Editing a nanobody against the proteic killer suppression protein

The target is the proteic killer suppression protein from Actinomycetes: MRLRYSSRQLEKECTDERGMKRRRGALAAKLRLRVNALEVAESMTDLQAVDPLGKWHPLTADRAGRWAGRLSANWRLIVEPAGDEPGMVTALVIDIEDYH

The starting nanobody, numbered sequentially along its chain rather than by an antibody scheme, is: EVQLVESGGGLVQAGESLRLSCAASGSIANVKGVGWYRQPPGKQREGVAAIVRGGDTLYAESVKGRFAISKANAKNTVYLQMNSLRPEDTAVYYCKVLRGDTNYWGQGTQVTVSS

Predicted structure:
């Protein structure tokens, strides 16, 4: 999928390996893997199949339309696909969140 | 601009192995990803395996431990080693290369696994 980011800071964290390590430390390896899987996937369904360790699942209620991928036991990568059309799908990378 | 040609498909019995090859017309050294997809009869195309940027590999759960993706950058070739084949692995297998923001696809090669 083509990726867009909700902020420049998040973009640096997800696309710059040095920035990723500096800002996210222990999450950096998992973040890189999740982001790289997003780039190669054709859809969220495809992403669930090829990145099963990401535990990608749709969110509900006031976050419907968004998806979460696993970075650690407590940390998630939040994305929103911009469409399910065949062809080039865009995903908005929204946040890196601490889940309790 | 990148052409991909798959080979190595065929008819095999369950439990046997096949090795698929995908020859690229251009460099695959610095791509965002290379991968294999398959389309089972009457189903949508699904991801099987990928090598992403940085060299990490991804596998669909249904093939993990049985299939192995690799690439030879010097030969511009992607491979899929398929072991312990099952009838449910029957599909047309496609190679994909993501270079820049463009997906390049091969024509597909048929794999048929009989019981």
């Amino acid at each position: 999928m083509r990726l867009r980011y909700s902020s420049r800071q998040l973009e640096k964290e997800c696309t710059d390996e040095r920035g990723m390590k500096r800002r996210r430390g222990a999450l950096a390896a998992k973040l890189r893997l999740r982001v790289n899987a997003l780039e190669v996937a054709e859809s969220m369904t495809d992403l669930q199949a090829v990145d099963p360790l990401g535990k990608w699942h749709p969110l509900t209620a006031d976050r419907a339309g968004r998806w979460a991928g696993r970075l650690s036991a407590n940390w998630r990568l939040i994305v929103e696909p911009a469409g399910d059309e065949p062809g080039m799908v865009t995903a908005l990378v929204i946040d890196i969140e601490d889940y309790h | 601009e990148v052409q991909l040609v798959e080979s190595g498909g065929g008819l095999v019995q369950a439990g046997e192995s096949l090795r698929l090859s995908c020859a690229a017309s251009g460099s695959i050294a610095n791509v965002k990803g290379v991968g294999w997809y398959r389309q089972p009869p009457g189903k949508q195309r699904e991801g099987v395996a990928a090598i992403v940027r940085g060299g990490d590999t991804l596998y669909a759960e249904s093939v993990k431990g049985r299939f192995a993706i690799s690439k030879a950058n010097a030969k511009n070739t992607v491979y899929l080693q398929m072991n312990s084949l099952r009838p449910e692995d029957t599909a047309v297998y496609y190679c994909k290369v993501l270079r820049g923001d463009t997906n390049y696809w091969g024509q597909g090669t048929q794999v048929t696994v009989s019981s």

All structures and effects on binding described here are computer predictions, not measurements.

What does L58F+Y59F do in the binder's CDR2 loop? Result: a large predicted loss, so the starting design stays as the reference, the best design so far. The binder's Leu58 rests against the target's Leu33 and Ala37, while Tyr59 only skims target residues Ala49, Val50 and Pro52. With two phenylalanines, the model cannot place the binder reliably, and either edit could be responsible.

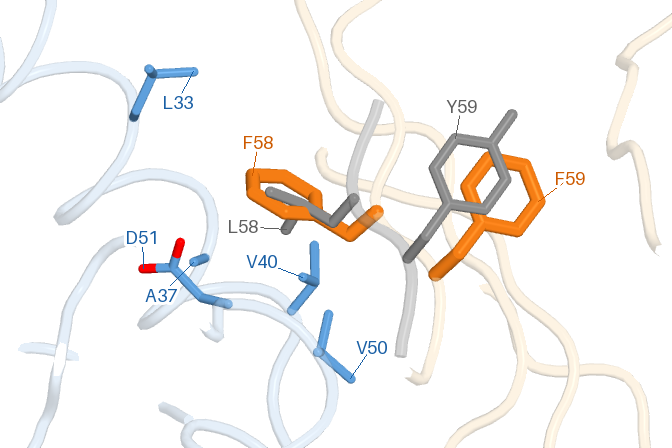
L58F+Y59F near the target's Leu33, Ala37 and Val50, with old side chains in gray, new ones in orange and target residues in blue. Only one of the repeated predictions is pictured each time, with dashes for its possible hydrogen bonds; some don't hold up in repeat predictions, and the text doesn't count them.

How does L98N fare in CDR3? Result: predicted affinity is about the same, and Leu98 stays. Both leucine and the polar asparagine lie against the target's Val40, which suggests that this contact does not need a strongly hydrophobic side chain.

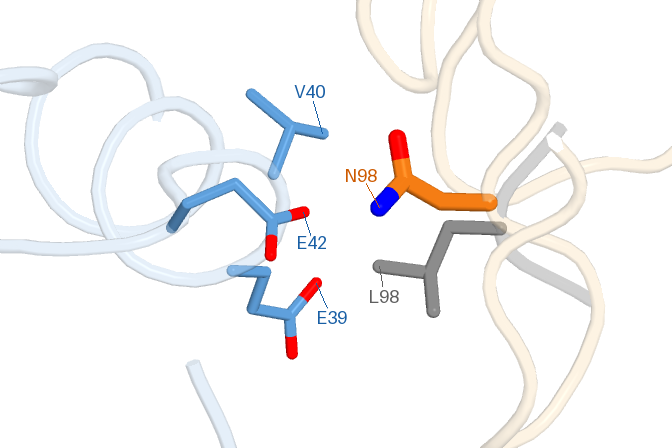
L98N with the target's Glu39, Val40 and Glu42.

What happens with L58F alone? Result: the modelled interface deteriorates sharply, and the edit is dropped. Again no dependable binding arrangement emerges, so this edit suffices for a loss like the first variant's. A rigid aromatic ring probably fits poorly where leucine meets the target's Leu33 and Ala37.

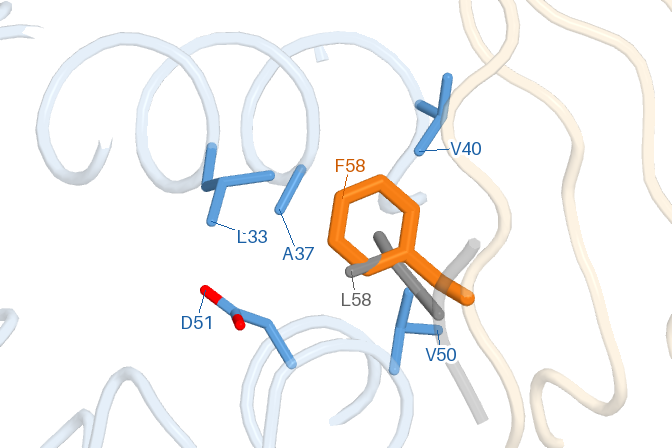
L58F with the target's Leu33, Ala37 and Val50.

What about Y59Q at the neighboring position? Result: predicted affinity is higher, and this variant becomes the reference. Where tyrosine made only glancing contact, Gln59 forms a backbone-to-backbone hydrogen bond with the target's Val50, and the binder's Leu58 now reaches Val50 too. Since the bond uses no side-chain atoms, the benefit may come from letting the two backbones approach.

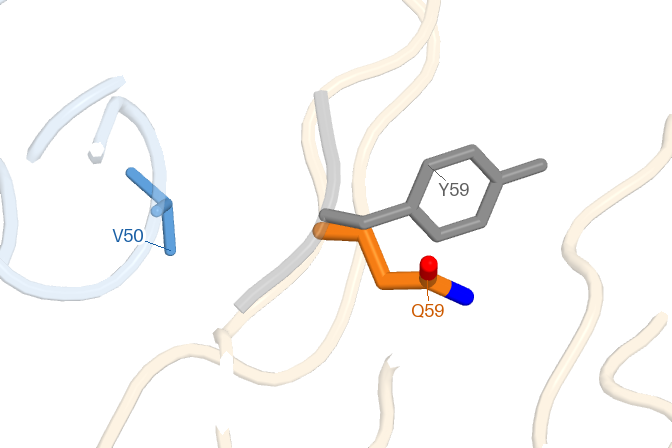
Y59Q beside the target's Val50.

How does the design respond to N103R in CDR3? Result: a predicted gain, and Arg103 joins Gln59 in the reference. Asn103 made a hydrogen bond to the target's Glu42. The longer, positively charged arginine forms a salt bridge with Glu42, touches the target's Gly87 and donates hydrogen bonds to its backbone at Glu39 and Ala41. The binder's Asp101 also gains a salt bridge with the target's Arg2. These additions apparently outweigh two lost framework hydrogen bonds, from Tyr37 to the target's Val40 and from Gly47 to its Asp46.

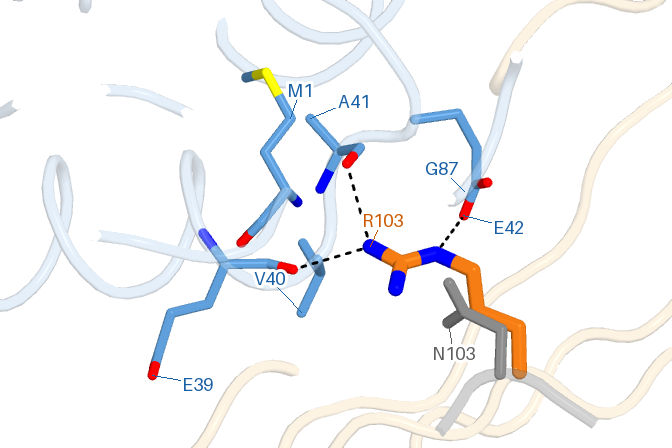
N103R with the target's Glu39, Ala41, Glu42 and Gly87.

Does K32R in CDR1 make a difference? Result: predicted affinity is lower, so Lys32 remains. Lysine forms a salt bridge with the target's Glu39, whereas arginine merely brushes Glu39 and Val40. The charge is unchanged, so the reach and shape of the side chain seem to matter here.

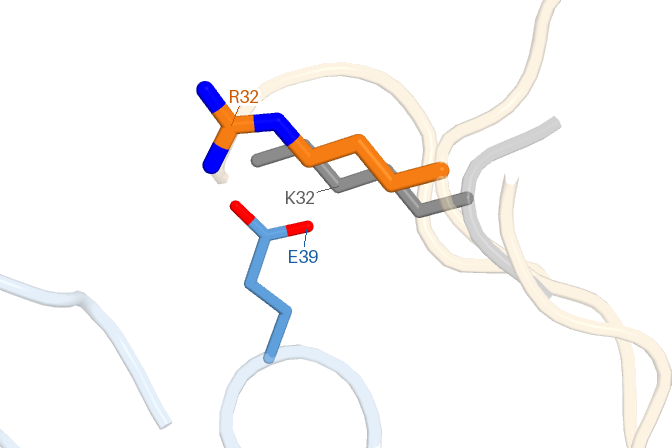
K32R beside the target's Glu39.

What is the effect of G33P, one residue along? Result: the modelled interface deteriorates, and glycine is retained. Either residue only grazes the target's Val40, but contacts shift elsewhere. The two framework hydrogen bonds lost with N103R return, and the binder's Ala50 meets Val40. Meanwhile, its Tyr37 loses the target's Asp46 and its Val52 loses Val40. Replacing a tiny, flexible glycine may change how the whole binder sits.

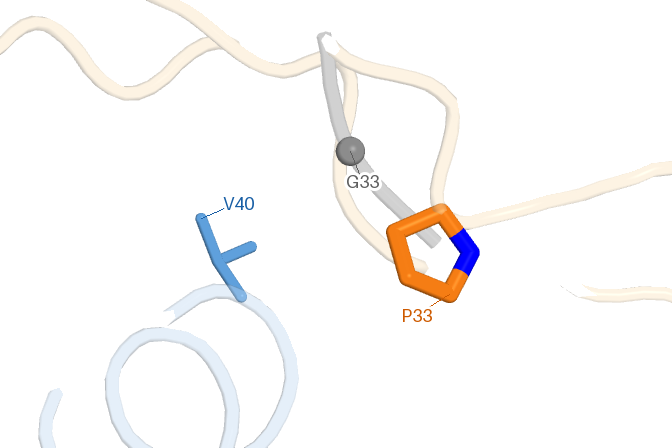
G33P beside the target's Val40.

How does L58I compare with the reference? Result: no clear change in predicted affinity, and Leu58 is kept. Isoleucine matches leucine in size and hydrophobicity, and it covers the same target residues, Ala37 and Val50.

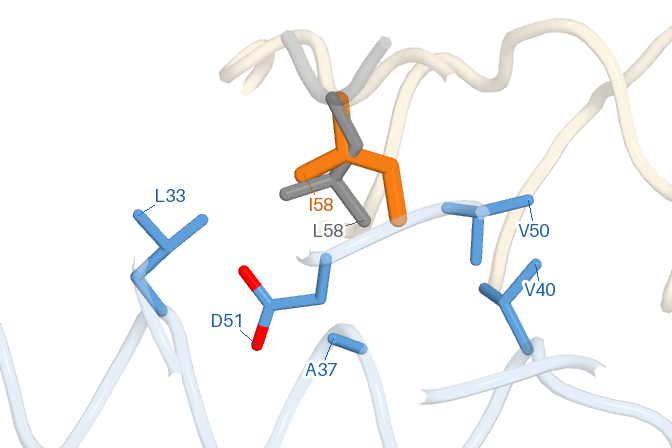
L58I with the target's Leu33, Ala37 and Val50.

What comes of R53W in CDR2? Result: a predicted loss, leaving the reference unchanged. The binder's Arg53 makes a hydrogen bond to the target's Asn36 through its backbone and a salt bridge to Glu39 through its side chain. Tryptophan preserves the backbone bond but has no charge to offer Glu39, which probably explains the loss.

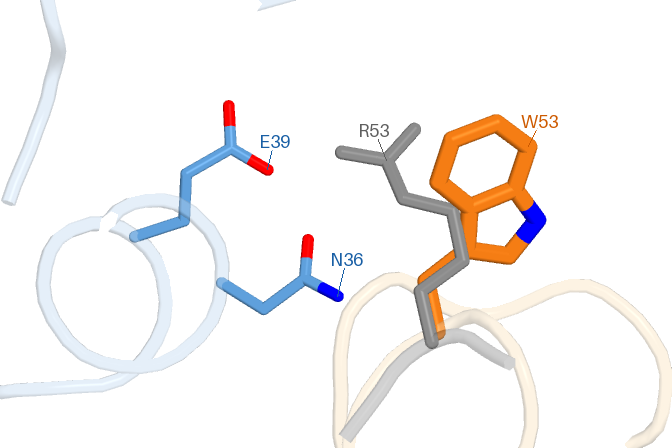
R53W with the target's Asn36 and Glu39.

And D101P in CDR3? Result: predicted affinity is lower, so Asp101 stays. Aspartate lies against the target's Arg2 and pairs with its positive charge, while proline makes no lasting contact with the target. The missing salt bridge is a plausible cause, though proline may also distort the loop.

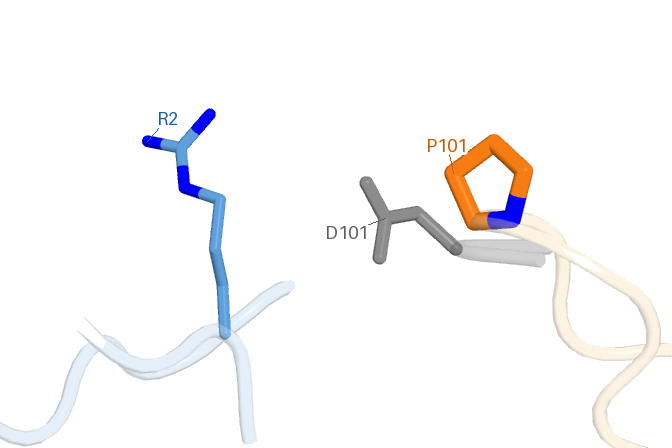
D101P beside the target's Arg2.

What does R53T do? Result: the modelled interface deteriorates, and Arg53 is retained. Like tryptophan, threonine keeps the backbone bond to the target's Asn36 and loses the salt bridge to Glu39. A large aromatic residue and a small polar one both fall short, pointing to the missing charge more than to size.

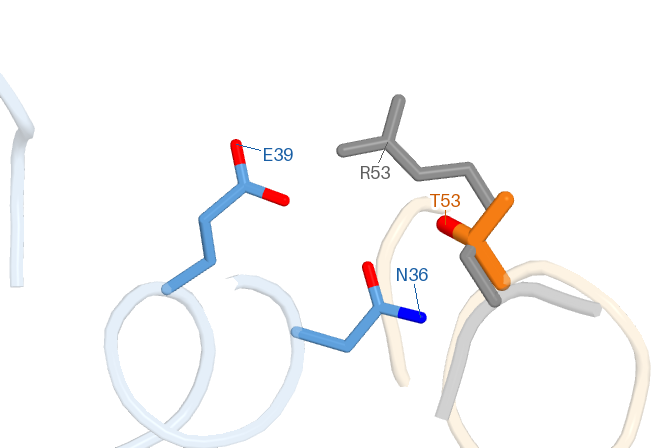
R53T with the target's Asn36 and Glu39.

Where does L58V leave the design? Result: predicted affinity is much lower, and the edit is discarded. Valine, one carbon shorter than leucine, still touches the target's Val50 but no longer reaches Ala37. Taken with the phenylalanine and isoleucine variants, this suggests a narrow size window: long enough to span both target residues, without the bulk of a ring.

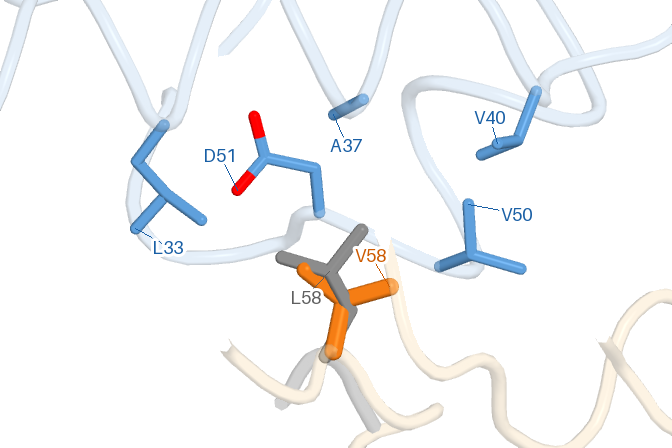
L58V with the target's Leu33, Ala37 and Val50.

How do the CDR2 edits V52L+Q59G fare together? Result: a predicted gain, and both enter the reference alongside Arg103. The binder's Val52 touched Asn36 and Val40 on a target helix, and the longer leucine adds Ala37. Gly59 keeps the backbone bond to the target's Val50, showing that this bond does not require glutamine. Fuller coverage of the helix could explain the gain, but neither edit is tested alone, so the credit belongs to the pair.

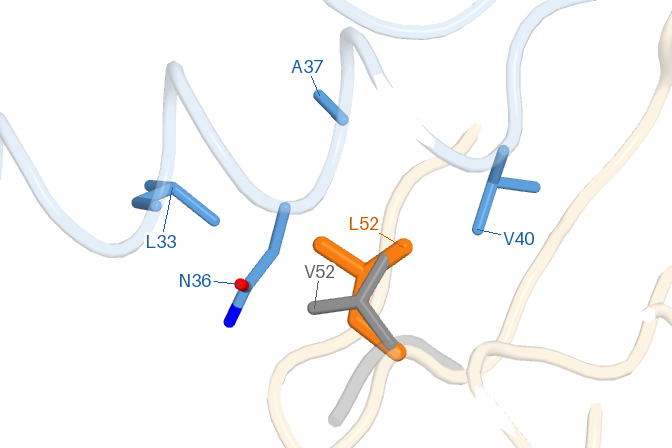
V52L with the target's Asn36, Ala37 and Val40.

What happens with R53L+R103D? Result: a large predicted loss, and neither edit is kept. The model no longer settles on a trustworthy complex. In the reference, these two arginines pair with the target's Glu39 and Glu42. Leucine removes one positive charge and aspartate reverses the other, plausibly repelling this acidic surface, though their separate effects are unknown.

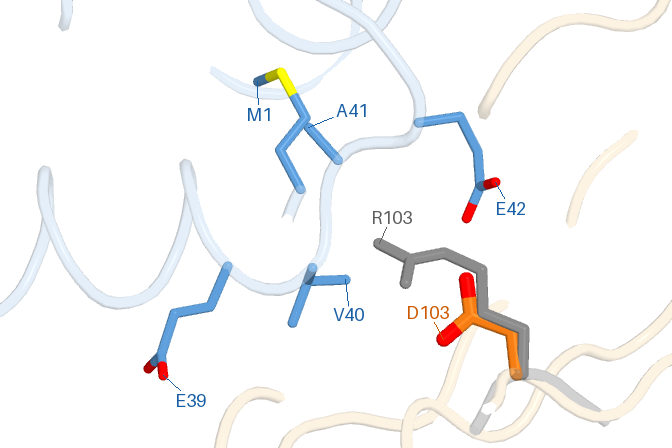
R103D near the target's Glu39, Ala41 and Glu42, with the variant laid onto the earlier design's pose.

How about R53N+L98I? Result: predicted affinity is lower, so the reference stands. Asn53 retains the backbone bond to the target's Asn36 but cannot form the salt bridge with Glu39, while Ile98 sits against the target's Val40 as leucine did. The loss resembles those of the single edits at binder position 53, although isoleucine may contribute.

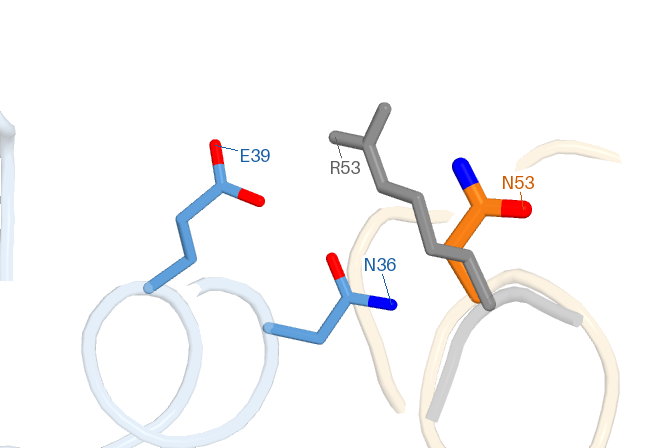
R53N with the target's Asn36 and Glu39.

What does G59I+R103K bring? Result: the modelled interface deteriorates markedly, and both edits are dropped. Ile59 loses the backbone bond to the target's Val50 and makes only faint contact with Val50 and Pro52. Lys103 keeps the salt bridge to the target's Glu42, but trades arginine's hydrogen bonds to the backbone of Glu39 and Ala41 for one to Gly87 and a contact with Met88. Both sites give up bonds to the target's backbone, so the loss cannot be assigned to either alone.

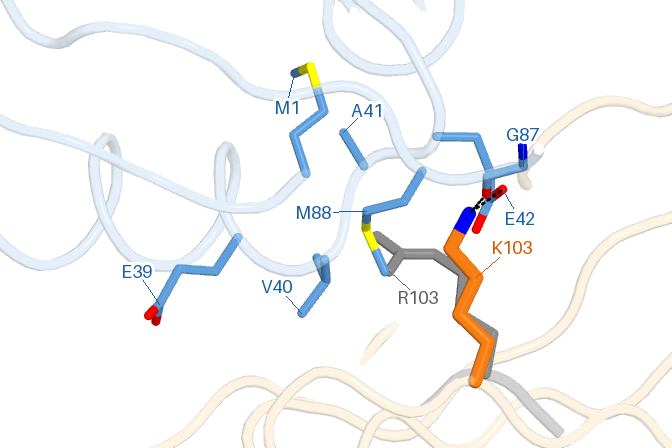
R103K with the target's Glu39, Ala41, Glu42, Gly87 and Met88.

What is the outcome of R53F+L98F? Result: a large predicted loss, with neither edit carried forward. Phe53 lacks both the salt bridge to the target's Glu39 and the backbone bond to its Asn36. Phe98 still lies against the target's Val40, but the binder's Leu52 loses contact with Ala37. The two rings may together push CDR2 away from the helix.

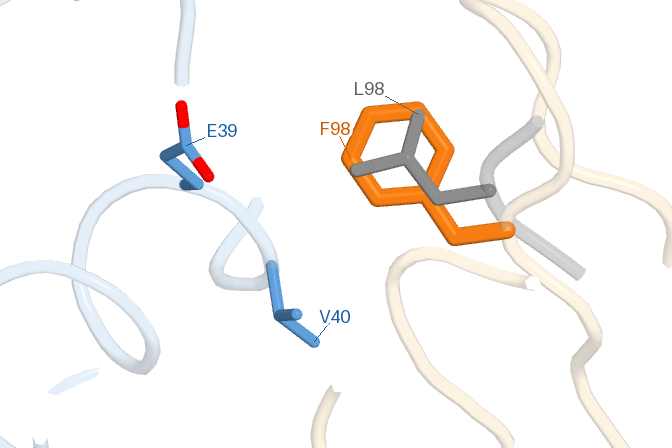
L98F with the target's Glu39 and Val40.

How does G33S play out in CDR1? Result: predicted affinity is much lower, and Gly33 stays. Serine, like glycine, hardly meets the target's Val40. The framework bonds from Tyr37 and Gly47 return, as they did with proline, but the binder's Leu52 loses the target's Ala37, and Arg53 loses its bonds to both Asn36 and Glu39. Both replacements at position 33 disturb CDR2 contacts, suggesting that glycine's small size or backbone freedom helps seat that loop.

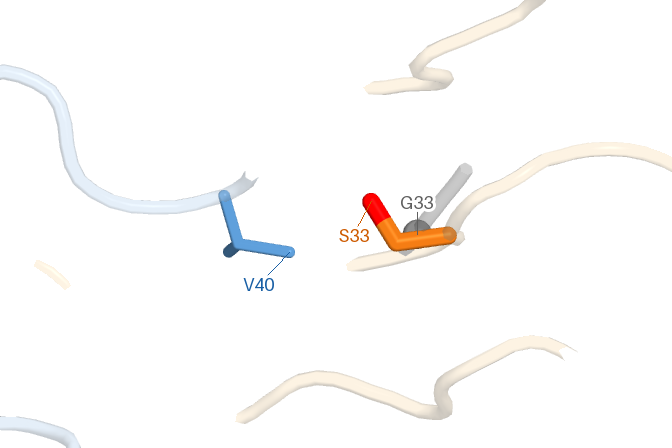
G33S beside the target's Val40.

The best design overall is the reference established by V52L+Q59G, which differs from the start by V52L+Y59G+N103R. Its predicted affinity is much higher than the starting nanobody's, although the modelled interface is only moderately confident.

Its sequence is: EVQLVESGGGLVQAGESLRLSCAASGSIANVKGVGWYRQPPGKQREGVAAILRGGDTLGAESVKGRFAISKANAKNTVYLQMNSLRPEDTAVYYCKVLRGDTRYWGQGTQVTVSS

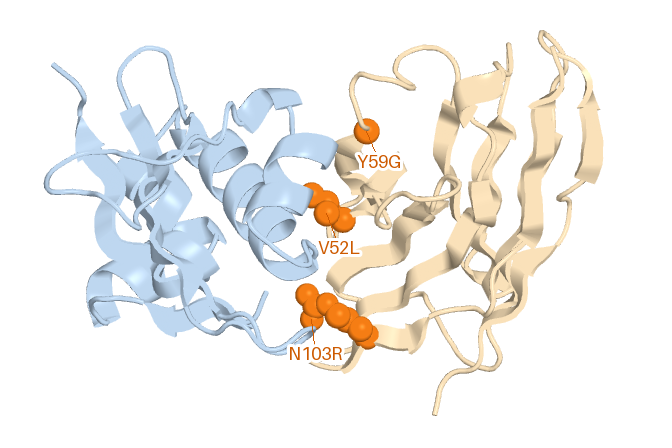
The final complex, with the target in pale blue, the binder in pale orange and the side chains that differ from the start as orange spheres.

The predictions favor a binder that brings positive charge to the target's Glu39 and Glu42. The binder's Lys32 and Arg53 pair with Glu39, while Lys96 and Arg103 pair with Glu42, and Arg103 also bonds to the target's backbone. In the framework, Tyr37 and Trp105 lie against Glu42, and Tyr37 hydrogen-bonds to the target's Asp46. The binder's Asp101 is preferred to proline, though its salt bridge to the target's Arg2 is not among the final model's main contacts.

Beside these charges, the predictions favor medium-sized aliphatic side chains: leucine at binder position 52 over the target's Asn36, Ala37 and Val40, and leucine or isoleucine at 58 spanning Ala37 and Val50. Binder position 59 does well with glutamine or glycine, which both allow the backbone bond to the target's Val50. Position 98 accepts leucine or asparagine.

The changes to avoid, by these predictions, are removing the charge at binder position 53, putting phenylalanine or valine at 58, and replacing Gly33. Even a swap that preserves charge, such as K32R, can cost a modelled salt bridge, so this target appears to need the right side-chain shape as well as the right charge.